# Design review: a minibinder against barstar

Target, barstar (barnase inhibitor) from Streptomyces: MAVFYDYFSAPDDRAAASAFAEGPEDAGFDTVCVKAIDPAVLLSQAVALLVREPFSRVIEYPRFCDLVTSPEAENICVLTLPDEMRDALAAAPCERLAEICIPWAQAEEFHGATDPGSLADFLNELAAVAGRARPLAHRLYCRVLV

Starting binder: SRELKEEFGERVLEFLERVKRKDKGDRSIDREDLLEEYHKLMDMADELGPPEVLAGIRLFIAYLKIMR

The predicted pose of the binder on its target:
Amino acid sequence: MAVFYDYFSAPDDRAAASAFAEGPEDAGFDTVCVKAIDPAVLLSQAVALLVREPFSRVIEYPRFCDLVTSPEAENICVLTLPDEMRDALAAAPCERLAEICIPWAQAEEFHGATDPGSLADFLNELAAVAGRARPLAHRLYCRVLV
Amino acid sequence: SRELKEEFGERVLEFLERVKRKDKGDRSIDREDLLEEYHKLMDMADELGPPEVLAGIRLFIAYLKIMR
Repeated sequence: MAVFYDYFSAPDDRAAASAFAEGPEDAGFDTVCVKAIDPAVLLSQAVALLVREPFSRVIEYPRFCDLVTSPEAENICVLTLPDEMRDALAAAPCERLAEICIPWAQAEEFHGATDPGSLADFLNELAAVAGRARPLAHRLYCRVLV
Repeated sequence: SRELKEEFGERVLEFLERVKRKDKGDRSIDREDLLEEYHKLMDMADELGPPEVLAGIRLFIAYLKIMR
């Protein structure tokens, strides 16, 4: 079953939660839409490579995938992302993002269904969102649509 | 089926209770057994539909939070 992930920035949890039904792009938030790259495992692996820390360290960050929408929603939720992830993405040079995508593409969770170039395109878009968010003190979120 | 939905619901509650006990230090709860149950729950969820798939995604996030 395909799962869609909308990564976006918002000023706070309330604003992010308002993107629940319509979606953050349609609601006017700065957004990157992707299939099958989840925040908890795959994005955290990329951030771990980017900051040269173990995966276990990244999932210990405050605000790691906390729910900001009703737990009773049937096929949509909005999750927080740590500010450390925003900061790492925003600070990374383009060549560093491309460099980590080589080992990242080897993650078993991709099942061989990706390539470093496609991953770099995604990370560059997400890094741009993070770069615009950080000076505004906006945070990152992920809307999960099943 | 209604029977599969009921089984899924019961096993989700059991999984969450085991995660909670593991988080509190219950050494009889093995992380590999939790991971195995997670995979079985995801197989059931894929057959059932989007609400169950979303529940499974949230269960795995709960699992990761106790394993960190």

All structures and effects on binding described here are computed, not measured.

## 1. V53A+L54I+R68Q

V53A+L54I+R68Q is predicted to be strongly deleterious. In the parent, V53 and L54 of helix 3 both rest on target V146, with L54 also covering target N75, I76 and C77. The binder's last residue, R68, hydrogen-bonds to the backbone of target I59. The edits shrink or reshape these side chains and leave no reliable binding pose, though the loss cannot be assigned to any one of them. The starting design remains the parent.

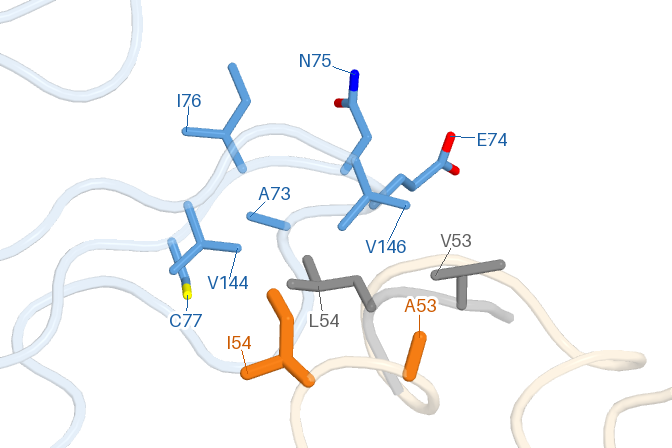
Binder edits L54I and V53A, with old side chains in gray, new ones in orange, and target residues including N75, I76, C77 and V146 in blue. Here and below, any dashes link polar atoms that lie close in one sampled model; a bond that most other predictions lack is treated as absent in the text.

## 2. K65Y

The calculation strongly disfavors K65Y. The parent's K65, in helix 3, lies against target F64, hydrogen-bonds to the backbone of target F64 and C65, and forms a salt bridge with target D66. With tyrosine there, the binder cannot be placed with confidence. The site probably needs a flexible, positively charged side chain, so K65 stays.

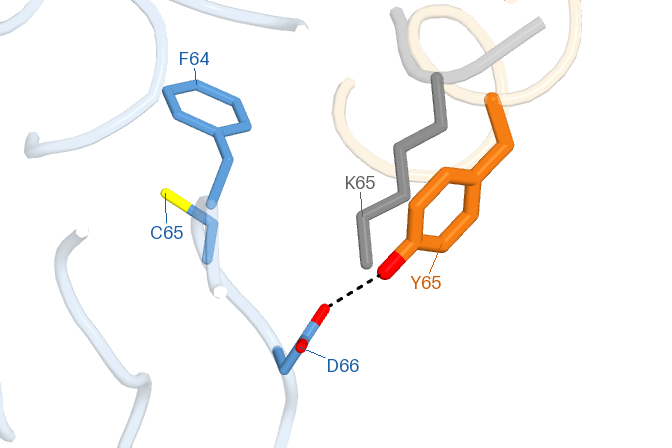
Binder edit K65Y beside target F64, C65 and D66.

## 3. L64Y+R68W

L64Y+R68W is heavily disfavored and is dropped. Binder L64, in helix 3, makes nonpolar contact with target A40 and F64, while binder R68 lies along target I59 and E60. No dependable complex emerges with the aromatic replacements. Crowding at position 64 and loss of the arginine's hydrogen bond are both plausible causes.

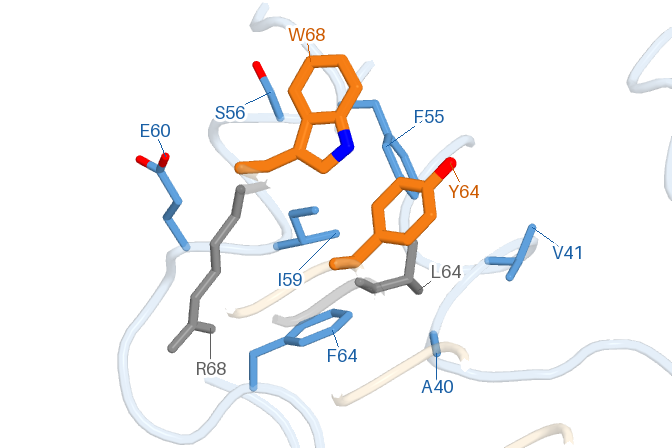
Binder edits L64Y and R68W among target residues including A40, I59, E60 and F64.

## 4. V53P+I57L+K65Y

A large deleterious effect is predicted for V53P+I57L+K65Y. In the parent, V53 touches target M1 and V146, and I57 touches target V3; the edited binder has no well-defined pose. K65Y does comparable damage alone, so this design says little about the other edits, although proline can disturb a helix. The parent is unchanged.

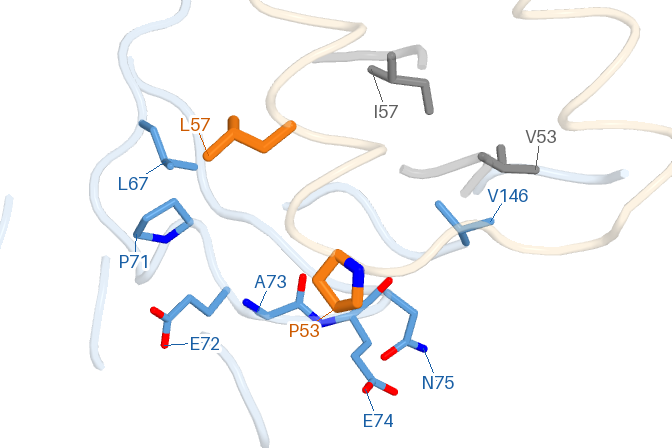
Binder edits I57L and V53P laid onto the parent's pose, with target residues including L67, P71 and V146.

## 5. V53L+L54S

V53L+L54S is strongly disfavored by the calculation, and neither edit is kept. The parent's V53 and L54 together cover target M1, V146 and the stretch from N75 to C77. Serine is too small and polar to offer leucine's nonpolar surface, which may be why no convincing pose remains. The added bulk at position 53 could also contribute.

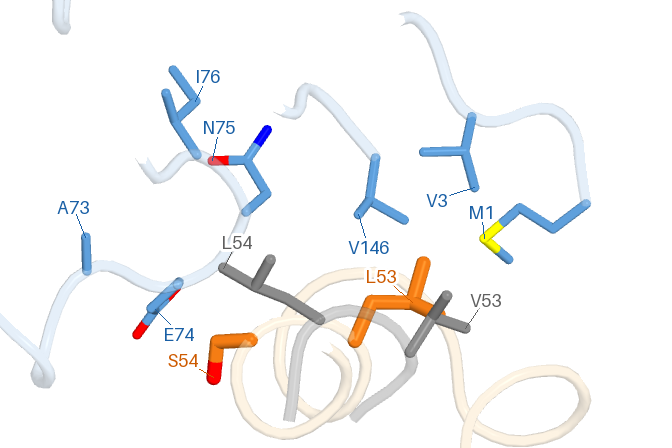
Binder edits L54S and V53L superimposed on the parent's pose, near target M1, N75, I76 and V146.

## 6. F60H

F60H is predicted to be strongly beneficial, and this design becomes the parent. In helix 3, F60 sits against target V41, which the smaller, more polar histidine only grazes. Elsewhere, binder L13 in helix 1 gains contact with target P71 and E72, while binder P50 and P51 lose contact with target V146 and E74, respectively. Binder D23 also comes near the like-charged target D66. A shift that engages helix 1 may help, but these mixed changes do not explain so large a gain.

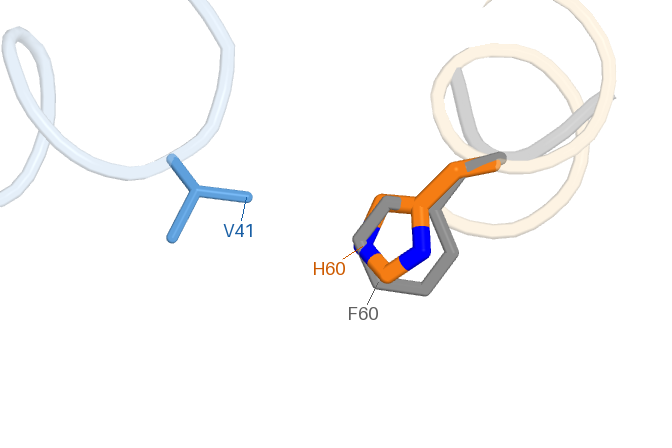
Binder edit F60H next to target V41.

## 7. L13M+H60L+K65F

The prediction for L13M+H60L+K65F is sharply deleterious, so the parent stands. The edits replace the leucine that meets target P71 and E72, the histidine near target V41, and the lysine paired with target D66, and no trustworthy pose results. Phenylalanine cannot supply lysine's charge or side-chain hydrogen bonds. That makes K65F a likely contributor, in line with K65Y, though it is not isolated here.

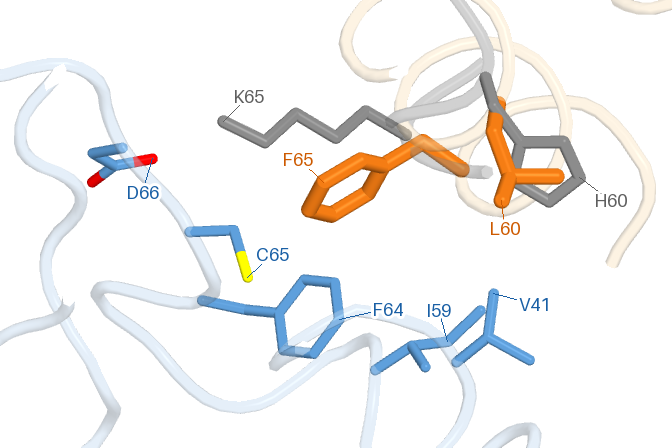
Binder edits K65F and H60L with target V41, I59, F64, C65 and D66.

## 8. G9K+V12Y+V53K

The calculation favors G9K+V12Y+V53K, and all three edits pass into the new parent. Neither G9 nor V12, both in helix 1, has a consistent partner on the target. After the edits, binder K9 forms a salt bridge with target E74, and binder Y12 brushes target P71. In helix 3, K53 keeps valine's contact with target V146 and also reaches target V3, presumably through its long aliphatic stem. Added positive charge may suit the target's acidic loop, but the gain belongs to the edits as a group.

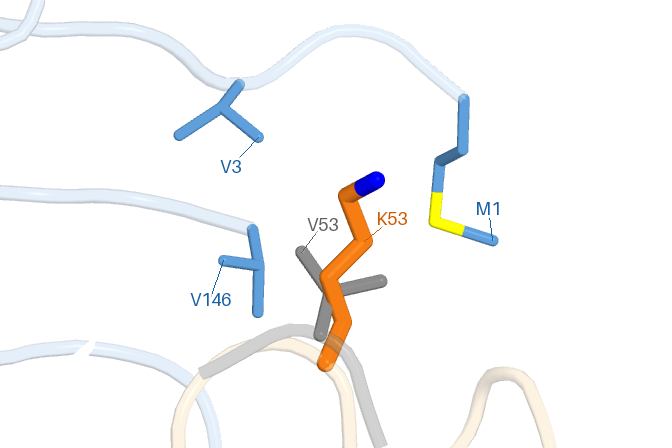
Binder edit V53K alongside target M1, V3 and V146.

## 9. L54F+R68E

L54F+R68E is predicted to be highly deleterious and is not carried forward. The parent's L54 is enclosed by target E74 through C77, V144 and V146, where a phenyl ring may not fit. R68E removes the hydrogen-bond donor for the backbone of target I59 and would put a negative charge near target E60. Either could account for the lack of a reliable pose.

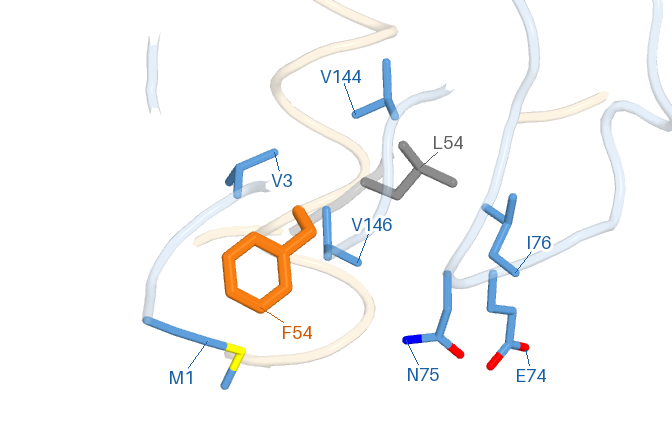
Binder edit L54F laid onto the parent's pose, among target residues including N75, I76, V144 and V146.

## 10. L13F

L13F is disfavored by the calculation, and leucine is retained. At this helix 1 position, both side chains lie against target P71 and E72, so the contacts do not account for the decline. The larger, rigid ring may simply fit the loop less well.

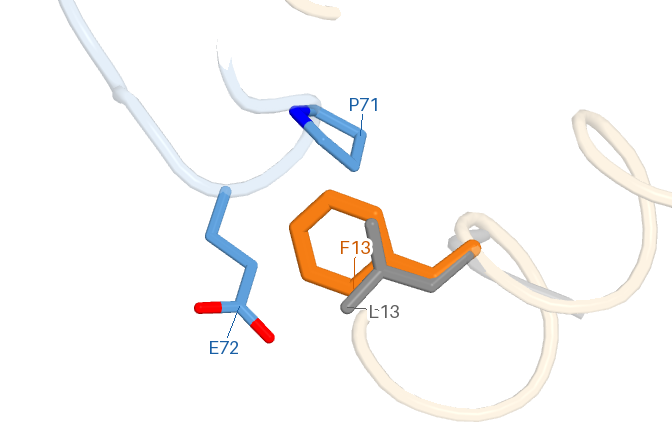
Binder edit L13F with target P71 and E72.

## 11. P51S+R58I

P51S+R58I is predicted to be beneficial and gives the next parent. R58, in helix 3, contacts target L67, P71 and C77 and hydrogen-bonds to the backbone of P71. Isoleucine keeps the contacts with L67 and C77, which suit a nonpolar side chain, but leaves P71. Helix 1 takes over there: binder Y12 now hydrogen-bonds to the backbone of target P71, and both Y12 and L16 rest on that proline.

In the loop before helix 3, P51 has no regular target contact and S51 only skims target E74. Binder D23 is no longer close to target D66, which may ease repulsion, while binder L64 loses a contact with target I59. The larger contact changes surround position 58, but neither edit is tested alone.

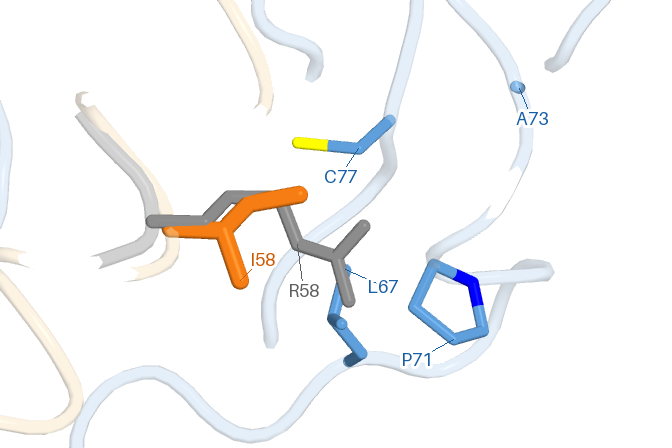
Binder edit R58I with target L67, P71, A73 and C77.

## 12. I61R

The calculation weighs heavily against I61R. The parent's I61, in helix 3, occupies a nonpolar patch formed by target A40, C65 and L79. Arginine stays on C65 and hydrogen-bonds to its backbone, but gives up A40 and L79. Binder K65 also loses its packing against target F64 and its hydrogen bond to target C65, although binder L64 regains target I59. The new hydrogen bond appears to be a poor trade for the hydrophobic fit and an undisturbed K65, so I61 stays.

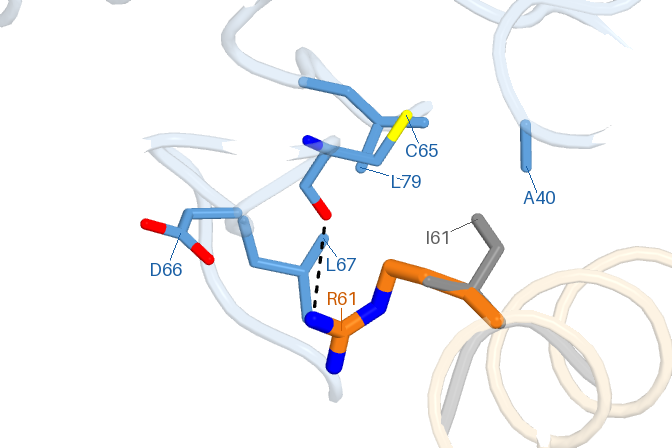
Binder edit I61R amid target A40, C65, D66, L67 and L79.

## 13. L54A+R68N

L54A+R68N is strongly disfavored, leaving the parent in place. Alanine cannot fill the space L54 occupies against target I76, C77, V144 and V146, and asparagine may be too short to reach the backbone of target I59 as R68 does. The design has no settled pose, so these explanations remain inferences and the two effects cannot be separated.

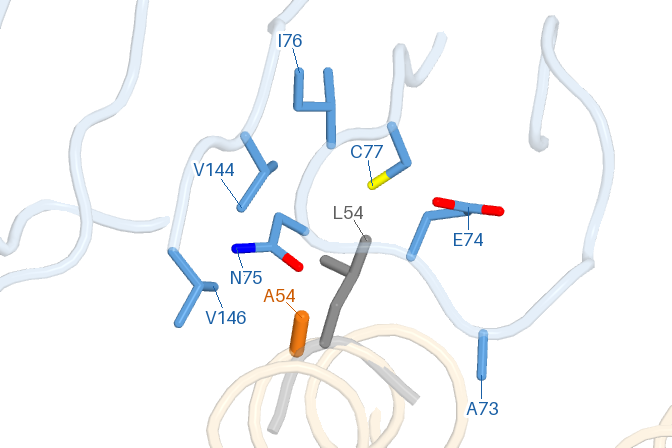
Binder edit L54A facing target residues including I76, C77, V144 and V146.

## 14. K9A

K9A is predicted to be neutral and is not adopted. In the current parent, K9 lies against target E72 and forms its salt bridge there rather than with E74. Alanine makes no lasting contact, yet the design fares about as well. The ion pair seems to add little, as is common for salt bridges that compete with water.

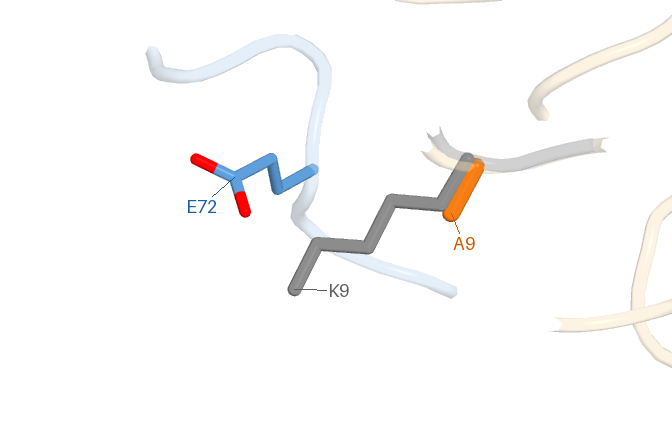
Binder edit K9A near target E72.

## 15. L13V

The calculation neither favors nor disfavors L13V, and the parent keeps leucine. The shorter valine still touches target E72 but no longer reaches target P71, suggesting that this contact is dispensable. Taken with L13F, position 13 appears to accept a smaller aliphatic side chain more readily than an aromatic one.

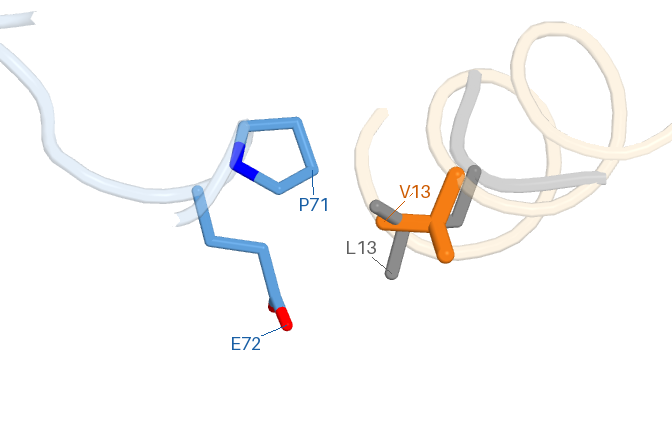
Binder edit L13V beside target P71 and E72.

## 16. L16K+R68K

L16K+R68K is predicted to be strongly deleterious and is set aside. In helix 1, K16 loses leucine's contact with target P71, and binder Y12 and L13 also stop packing against that proline. Binder K68 still touches target I59 but lacks arginine's backbone hydrogen bond and its contact with target E60. Binder L54 loses target E74, and new contacts from binder P50 to target M1 and binder S51 to target E74 do not compensate. Positive charge alone does not reproduce R68's interactions here, but either edit could drive the decline.

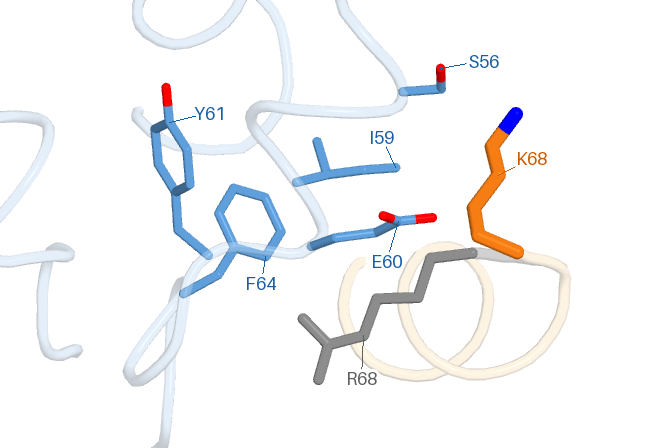
Binder edit R68K with target S56, I59, E60, Y61 and F64.

## 17. S51K+I61E+L64A

The calculation strongly disfavors S51K+I61E+L64A, and the parent is retained. The parent's S51 has only a glancing contact with target E74, whereas I61 and L64 together cover target A40, F64, C65 and L79. The edited binder cannot be positioned reliably. Placing a carboxylate on that nonpolar surface while trimming the nearby leucine is a plausible cause, though no edit is isolated.

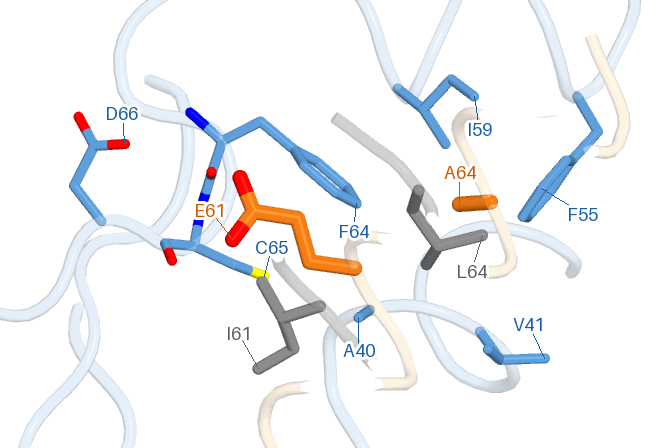
Binder edits I61E and L64A opposite target residues including A40, F64, C65 and D66.

## The best design and what the target wants

The best design is design 11, which carries G9K+V12Y+P51S+V53K+R58I+F60H and is predicted to be a large improvement on the start.

Final sequence: SRELKEEFKERYLEFLERVKRKDKGDRSIDREDLLEEYHKLMDMADELGPSEKLAGIILHIAYLKIMR

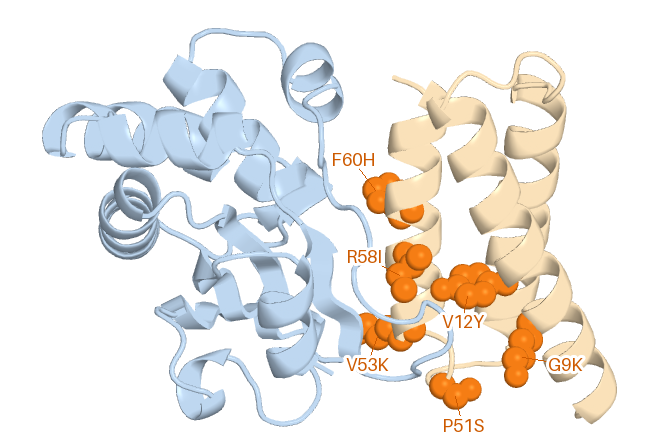
The whole final complex, with the target in pale blue, the binder in pale orange, and side chains that differ from the start as orange spheres.

The predictions favor an aliphatic face on binder helix 3. L54 sits among target I76, C77, V144 and V146, with I57 on target V3 and I58 on target L67 and C77. Further along, I61 covers target A40, C65 and L79, and L64 meets target A40 and F64. The evidence is most direct for I61, since the others change only in combination.

Beside this face, the favored polar residues are binder K65, which engages the target backbone and D66, and binder R68, which bonds to the backbone of target I59. Every design replacing either is strongly disfavored, although only K65 is tested alone. Histidine is much preferred to phenylalanine at binder position 60 despite making less contact, and lysine is accommodated at position 53.

On helix 1, the favored design gathers Y12, L13 and L16 around target P71, with the tyrosine supplying a hydrogen bond to its backbone. Binder K5 and K9 pair with target E74 and E72, respectively, though K9 appears optional.

The predictions argue against charge at binder position 61 and aromatic rings at positions 13 and 65. With less certainty about individual edits, they also discourage replacing L16, L54, L64 or R68, even where the substitution looks conservative.